Design review of a minibinder for a bacterial winged helix-turn-helix transcriptional regulator

Target sequence: MAEKKKAVTEKEAATTCACQKVRMAARAVTRAYDRALRPSGLRSTQFSILVAASVAEGIPLHRLAEILGLERTSLTRNLAAIEREGLIQVTSVDGRTRSVLLTPVGSARLKQALPLWAQAQQTLRARVGEKDWPILDHSLAKLKEVA

Starting binder, 94 residues: SANAIFVDFANAILFIALEFPISEEVFEELKGLTRRRVRAARAGRVRDAERAGRDLAREFLRILRKDLSEEQLREVRRKQEKAFRKMLRRLRRQ

The predicted pose of the binder on its target:
Amino acid sequence: MAEKKKAVTEKEAATTCACQKVRMAARAVTRAYDRALRPSGLRSTQFSILVAASVAEGIPLHRLAEILGLERTSLTRNLAAIEREGLIQVTSVDGRTRSVLLTPVGSARLKQALPLWAQAQQTLRARVGEKDWPILDHSLAKLKEVA
Amino acid sequence: SANAIFVDFANAILFIALEFPISEEVFEELKGLTRRRVRAARAGRVRDAERAGRDLAREFLRILRKDLSEEQLREVRRKQEKAFRKMLRRLRRQ
């Protein structure tokens, strides 16, 4: 009881670090969504790229990186794979900014993937619990604002 | 350019939907609105980018009012105005 008063310990850091817990949870959830999406041929990050591109008339790379929480170089690697498959097109909108456009083939692939994503989403909600889901969702929104 | 301004509003739809629960109807209405503006800009039919951007901003908020509270609308307006001023400064430096 005396120790809690003044100093943090290595044991406390190892067992309560929010950064470590968030990183471990993100990895586990990503793997679960990757498995669910596998029949579509898309990984979770690629699915998210196609979704973002489907909403906009050319989403700039910096905005896409922001939405996905990716470094620009990681985004570029992910884009190369799906551009090679003809799912997106990377273009220069006004000579300065590169943007991502969804192709008709990409749109069709996204439509195939949506039911798989919905199943993954439903499974995750069930594991968290419907009562706890809004609490998790709210907390994640707060965590995004720390940065 | 008017195109850059309108594309920024289109991209904002996703950010707004991530922060606030907007209906499918409002989401699709915003998408349709921004698509029409982008197409007009790309076809060279927009003469005054600043005025067109302000008009789009107004209509964007009008549609959002269907689903968002006044407090939520103030937050969206604040972010849009900040982004819009940034883009106007870049256009003026050119």
């Amino acid at each position: 009881m005396a120790e809690k008063k003044k100093a943090v310990t290595e044991k406390e850091a190892a067992t309560t670090c929010a950064c470590q817990k968030v990183r471990m949870a993100a990895r586990a959830v990503t793997r679960a969504y990757d498995r669910a999406l596998r029949p579509s041929g898309l990984r979770s990050t690629q699915f998210s790229i196609l979704v973002a591109a489907s909403v906009a008339e050319g989403i700039p790379l910096h905005r896409l990186a922001e939405i996905l929480g990716l470094e620009r170089t990681s985004l570029t690697r992910n884009l190369a794979a799906i551009e090679r498959e003809g799912l997106i097109q990377v273009t220069s909108v006004d000579g300065r900014t590169r943007s991502v456009l969804l192709t008709p083939v990409g749109s069709a692939r996204l439509k195939q993937a949506l039911p798989l994503w919905a199943q993954a989403q439903q499974t995750l909600r069930a594991r968290v619990g419907e009562k706890d889901w809004p609490i998790l969702d709210h907390s994640l929104a707060k965590l995004k604002e720390v940065a | 350019s008017a195109n850059a301004i309108f594309v920024d509003f289109a991209n904002a739809i996703l950010f707004i939907a991530l922060e606030f629960p907007i209906s499918e109807e409002v989401f699709e209405e915003l998408k349709g609105l921004t698509r029409r503006r982008v197409r007009a800009a790309r076809a060279g039919r927009v003469r005054d980018a600043e005025r067109a951007g302000r008009d789009l901003a107004r209509e964007f908020l009008r549609i959002l009012r269907k689903d968002l509270s006044e407090e939520q609308l103030r937050e969206v307006r604040r972010k849009q105005e900040k982004a819009f001023r940034k883009m106007l400064r870049r256009l003026r430096r050119q």

The target site includes helical residues A52, S54, V55, H62, R63, I67, K144 and E145, strand residues G58, I59, P60, V93, R96, T97 and S99, and loop residues A56, E57 and D94. Nothing here is measured: all structures and effects on binding are model predictions. Each step changes the parent, meaning the best binder so far. The first parent has no reliable placement on the target.

Step 1. With L14Y/F15M/K31A/V38F, predicted affinity falls. The changes span helices 1 and 2 of the binder. Neither parent nor variant docks convincingly, so contacts cannot explain the loss, and the parent stays.

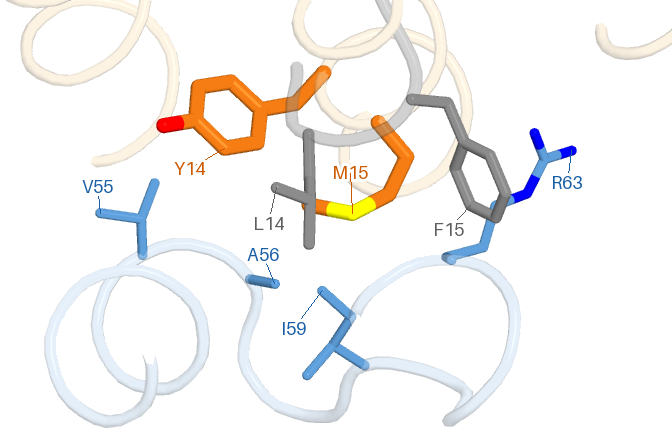
F15M and L14Y near target V55, A56, I59 and R63, with the parent laid onto the new pose, old side chains gray, new ones orange and target residues blue. In every panel, a dashed line is a polar contact in that particular model; some don't hold up in repeat predictions, and the text doesn't count them.

Step 2. Q94T leaves predicted affinity about level. Swapping one polar residue for another at the binder's C-terminal end leaves the placement unresolved, and the change is dropped.

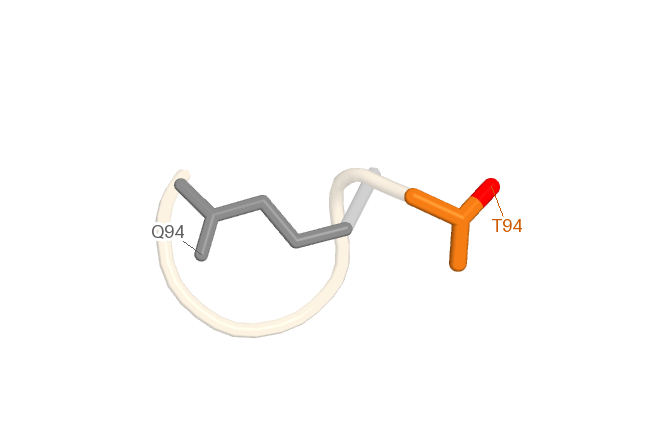
Q94T, with the parent laid onto the new pose and no target residue close enough to draw.

Step 3. A12I raises predicted affinity. The binder now has a credible pose, in which I12 of helix 1 rests against target R63. The larger side chain may help by covering the hydrocarbon stem of that arginine. This variant becomes the parent.

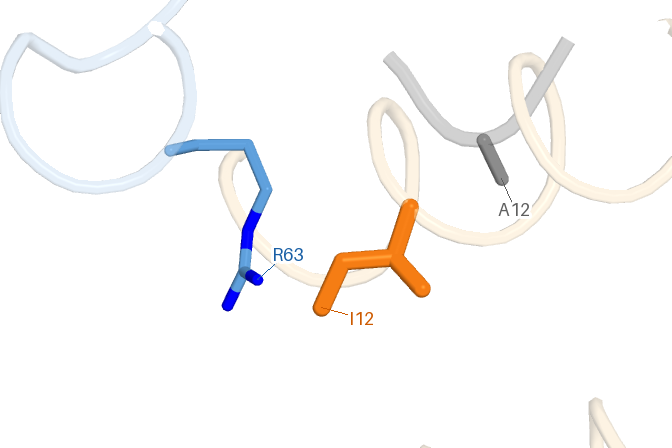
A12I beside target R63.

Step 4. N11Y brings a large rise in predicted affinity. N11 only grazes target residues 56 to 60, whereas Y11 packs against A56, I59, P60 and R63 and hydrogen bonds to the E57 backbone. Tyrosine seems to suit a patch that offers both nonpolar surface and an exposed backbone. Nearby, binder F15 shifts from target I59 to A56, and binder L14 loses its packing on V55. Binder R42 trades the E57 backbone for target V93, and binder K79 forms a salt bridge with target E145. Y11 is carried forward.

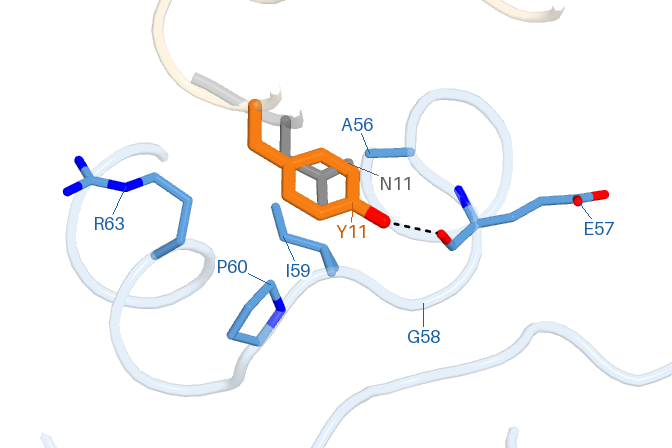
N11Y among target A56, E57, G58, I59, P60 and R63.

Step 5. Predicted affinity falls sharply with L18S. L18, in helix 1, only brushes target V55, yet with serine there the binder has no dependable pose. That light contact hardly explains the loss; the leucine may instead support the binder's own fold. L18 stays.

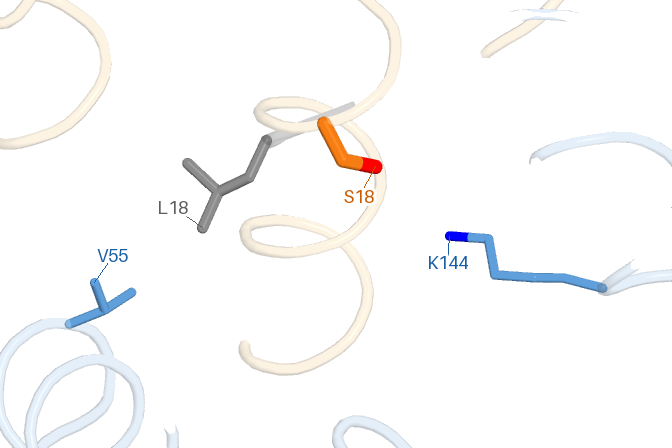
L18S near target V55 and K144, with the variant laid onto the parent's pose.

Step 6. With A4E/L14F/R36E/K82R, predicted affinity rises. In helix 1, E4 lies against target V93 and T97, where A4 had no lasting contact, and F14 packs on target V55, which L14 only skimmed. Binder S1 gains a hydrogen bond to target D94 and binder V7 meets target P60, while binder K31 loses its bond to the target S54 backbone. Positions 36 and 82 hold no contact before or after. Fuller coverage by helix 1 is a plausible cause, though no change is isolated. All four enter the parent.

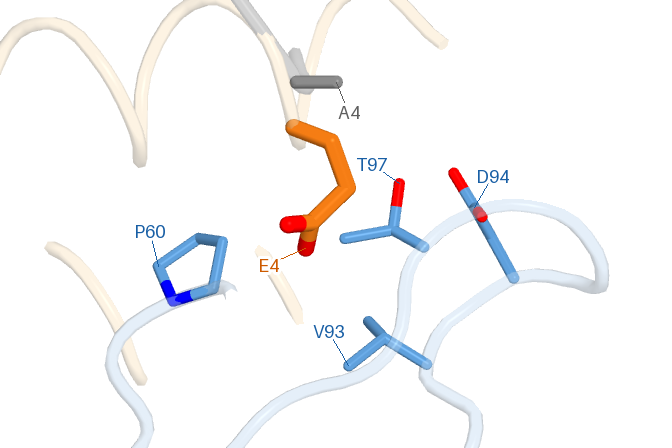
A4E with target P60, V93, D94 and T97.

Step 7. I12W/F14Y/K31F/R42L lowers predicted affinity greatly, and the parent stands. In the parent, I12 sits on target R63, F14 and K31 flank target V55, and R42 touches target V93 and hydrogen bonds to the G58 backbone. The variant cannot be placed reliably. Leucine cannot make that side-chain bond, and the bulkier rings may crowd the interface, but these effects cannot be separated.

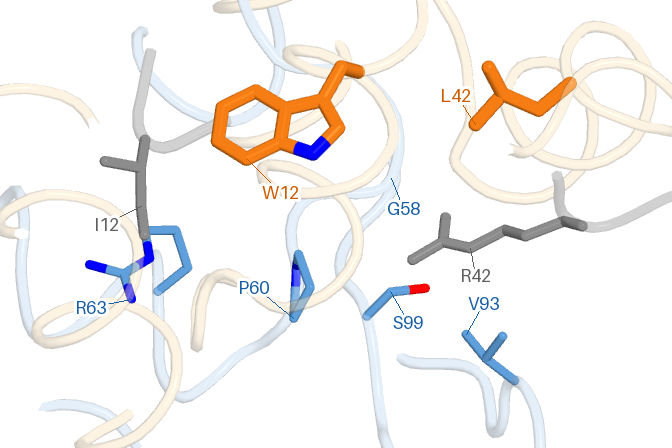
R42L and I12W near target G58, P60, R63, V93 and S99, with the variant laid onto the parent's pose.

Step 8. Y11F/I12M/F27V/R42M causes a steep fall in predicted affinity. The binder adopts a different pose. F11, lacking the hydroxyl, loses the bond to the target E57 backbone and moves toward A52, V55 and I67. M12 leaves target R63, V27 trades target V55 for L114, and M42 lies on target G58 and I59 without a hydrogen bond. The lost backbone bonds may have helped fix the binder's orientation. The set is discarded.

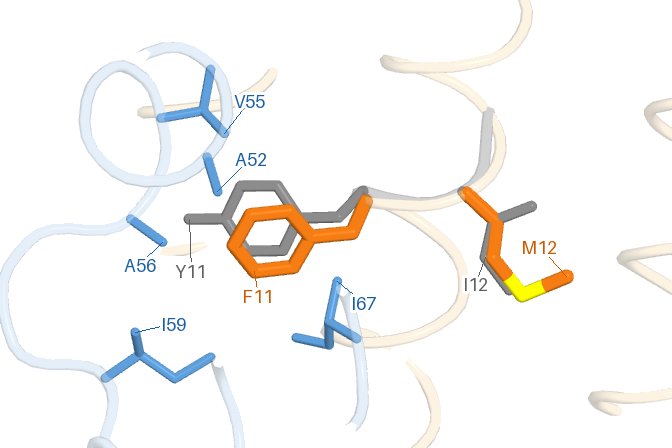
Y11F and I12M with target A52, V55, A56, I59 and I67, the parent laid onto the new pose.

Step 9. For V7A/D8E/Y11N/F15Y, predicted affinity falls far below the parent's. No trustworthy pose remains. These helix 1 changes disturb V7 on target P60, D8's hydrogen bond to target H62 and salt bridge with R63, and F15 on target V55, A56 and I67. Y11N also undoes step 4, making it a likely contributor. None is kept.

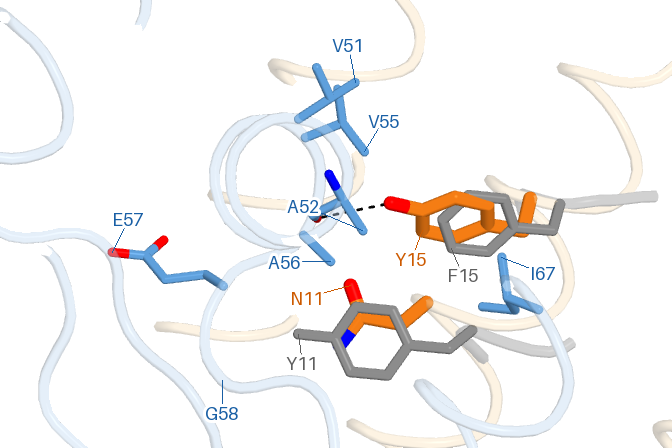
F15Y and Y11N near target A52, V55, A56, E57 and I67.

Step 10. E4A/Y11R/F27G/R39E sends predicted affinity steeply down. The docking becomes uncertain. The changes remove the Y11 ring and the side chains that pack on target V93 and T97 (E4) and V55 (F27). They also put an acid where R39 paired with target E57, and glycine may loosen helix 2. With several possible causes, the parent is retained.

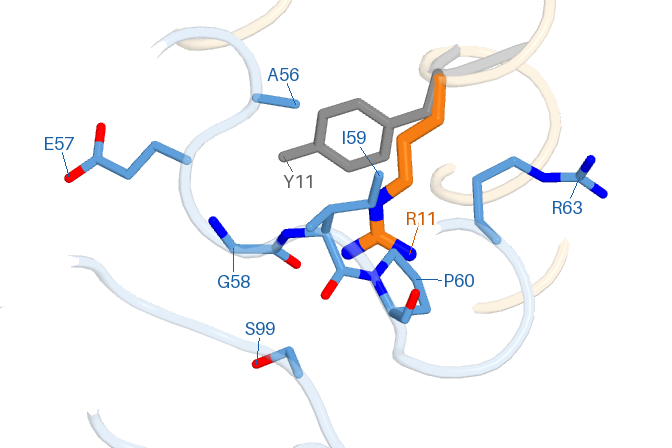
Y11R near target A56, E57, I59, P60 and R63, with the variant laid onto the parent's pose.

Step 11. Under F14L/F15H/F27Y/R42H, predicted affinity falls heavily. L14 only grazes target V55, and H15 keeps target I67 but loses V55 and A56. Y27 still covers V55, while H42 holds target V93 without the G58 backbone bond. Binder E4 gives up its packing, hydrogen bonds to target T97 and sits near the like-charged D94, which binder S1 releases. Thinner cover of the nonpolar patch probably contributes, and the variant is set aside.

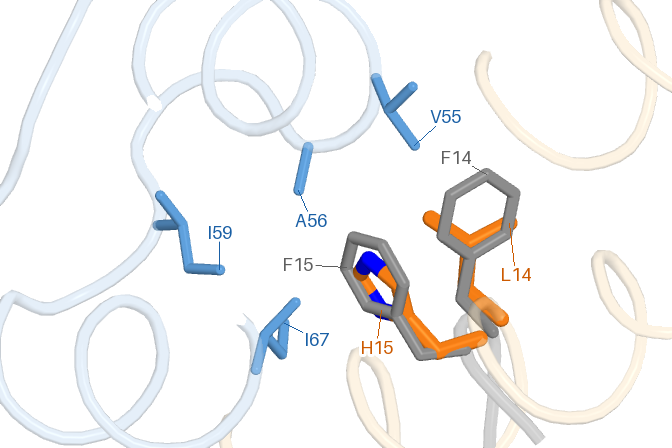
F15H and F14L with target V55, A56, I59 and I67.

Step 12. A large fall in predicted affinity follows F15Q/R35P/R39Q/R42K. The binder has no settled position. Glutamine puts a polar group where F15 met nonpolar target residues, and the helix 2 arginines that reached target E57, G58 and V93 are all replaced. Proline may also break that helix. The parent is unchanged.

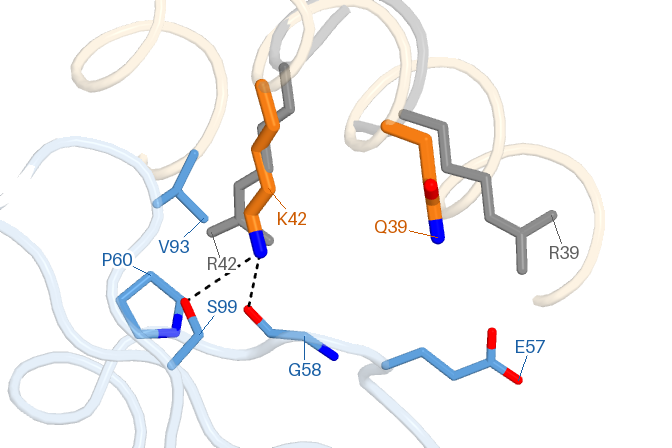
R42K and R39Q near target E57, G58, P60, V93 and S99.

Step 13. E4K lowers predicted affinity. Lysine might seem a good match for nearby target D94, but it hydrogen bonds to T97 and loses the packing E4 had on V93 and T97. The binder's S1, V7 and R39 also lose their contacts with target D94, P60 and E57, despite new contacts from binder Y11 and K31. The start of helix 1 seems to sit less well, so E4 stays.

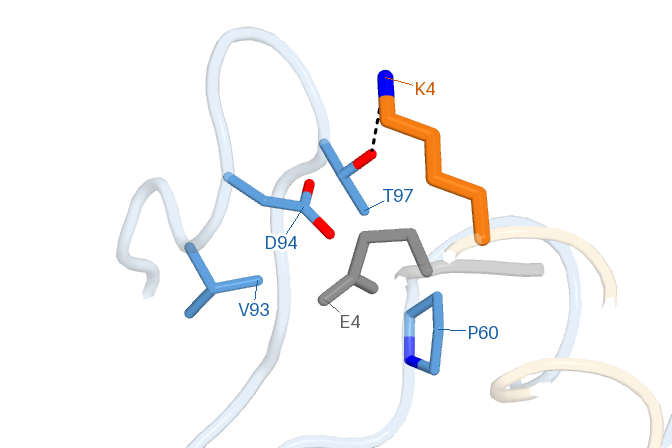
E4K with target P60, V93, D94 and T97.

Step 14. With F15L alone, predicted affinity falls sharply. Leucine keeps target I67 and reaches R63, but leaves V55 and A56. Salt bridges to target E57 and E145 also disappear. Hydrophobicity alone appears insufficient here: the broad phenyl ring spans a patch that leucine does not. F15 is retained.

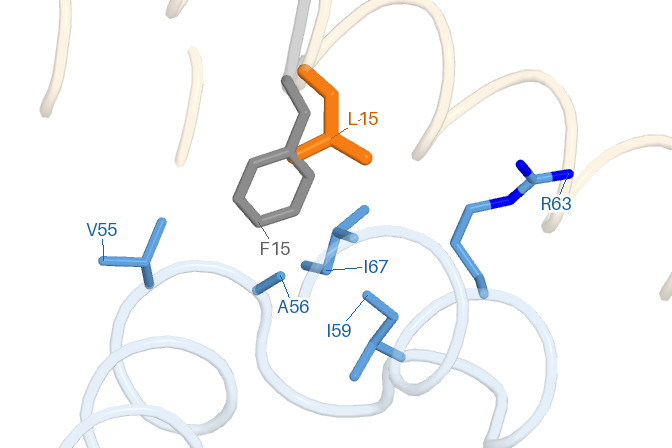
F15L with target V55, A56, I59, R63 and I67.

Step 15. S1K/E4V/F27A/K31E produces a large drop in predicted affinity. The model no longer places the binder with confidence. S1 and E4 held the N-terminus against target D94, V93 and T97, while F27 and K31 packed on target V55. Weakening both regions may account for the result, and the set is dropped.

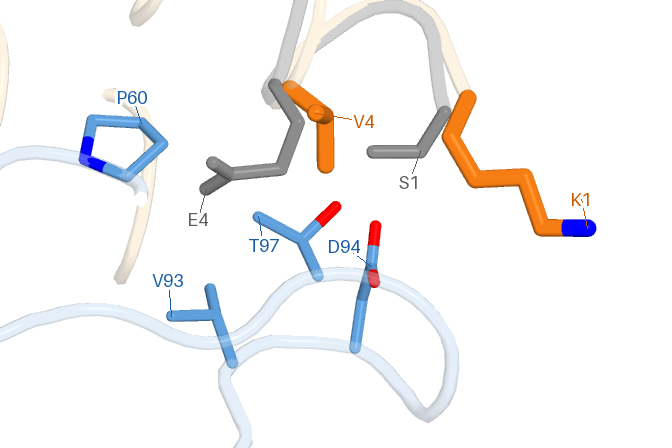
E4V and S1K near target P60, V93, D94 and T97, with the variant laid onto the parent's pose.

Step 16. Predicted affinity holds roughly steady with R39K. Lysine keeps the charge in helix 2 but not the salt bridge with target E57, while binder K31 regains its bond to the target S54 backbone. The bridge seems dispensable, or its loss is offset. The parent keeps R39.

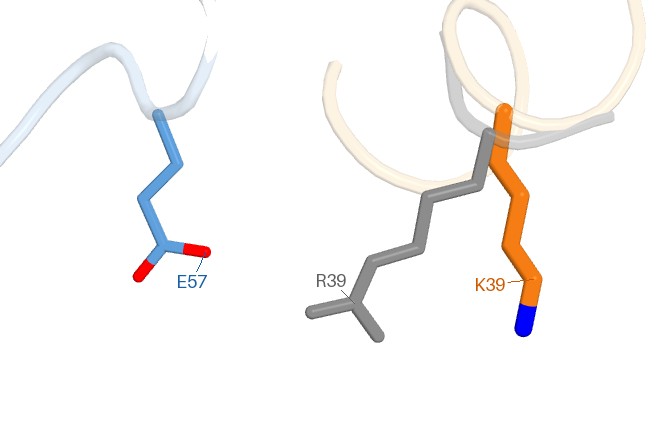
R39K beside target E57.

Step 17. R35A leaves predicted affinity essentially unchanged. Alanine gives up R35's packing on target E57, and binder R39 loses its salt bridge too. As in step 16, these helix 2 contacts with E57 appear to add little. The change is not adopted.

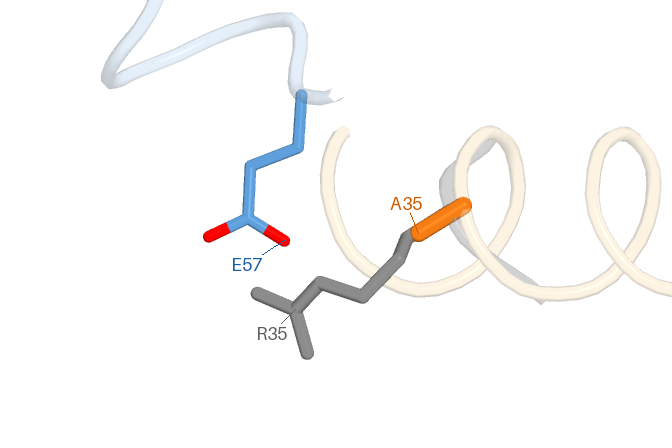
R35A beside target E57.

Step 18. With I12A/G32S/R51E/E70P, predicted affinity rises. A12 still touches target R63, so the isoleucine from step 3 is not needed for that contact in this background. Binder F15 extends to target A52, while binder Y11 loses its packing on target G58 and P60. Positions 32, 51 and 70, in helices 2, 3 and 4, make no lasting target contact before or after. They may act through the fold, but the contacts do not identify the cause. All four are kept.

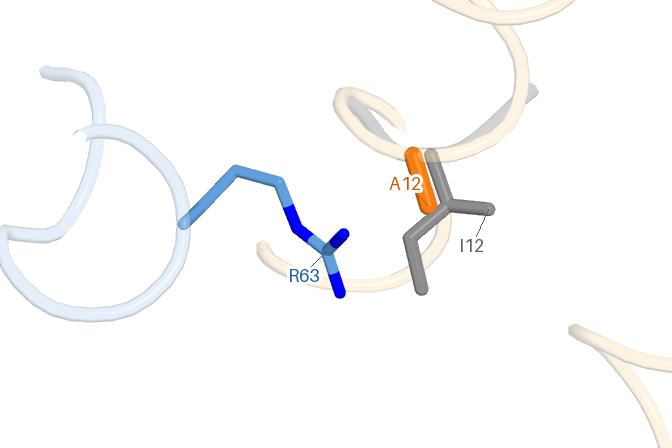
I12A beside target R63.

The step 18 design is the best overall, with a confidently modelled interface and predicted affinity far above the start. It carries A4E/N11Y/L14F/G32S/R36E/R51E/E70P/K82R.

Final binder: SANEIFVDFAYAIFFIALEFPISEEVFEELKSLTRERVRAARAGRVRDAEEAGRDLAREFLRILRKDLSPEQLREVRRKQERAFRKMLRRLRRQ

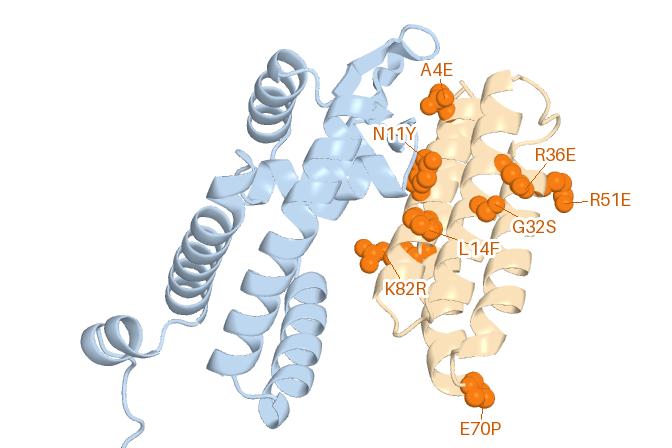
The final complex, with the target pale blue, the binder pale orange and side chains that differ from the start as orange spheres.

The predictions favor a binder that lays aromatic rings from helix 1 over the target's nonpolar patch of A52, V55, A56, I59 and I67. The strongest evidence is for tyrosine at 11, which both packs and bonds to the target E57 backbone, and phenylalanine at 15. Binder F14, F27 and K31 surround target V55, and R42 bonds to the target G58 backbone, though these are only changed in groups.

At the edge, the predictions prefer glutamate to lysine at binder position 4, against target V93 and T97, and accept alanine or isoleucine at 12, against R63. Binder D8, E19 and K79 pair with target R63, K144 and E145, with their individual worth untested, while R35 and R39 each tolerate the replacement tried alone. The changes to avoid are those that replace the ring at 11 or 15, or put serine in place of L18, which matters more than its slight target contact suggests.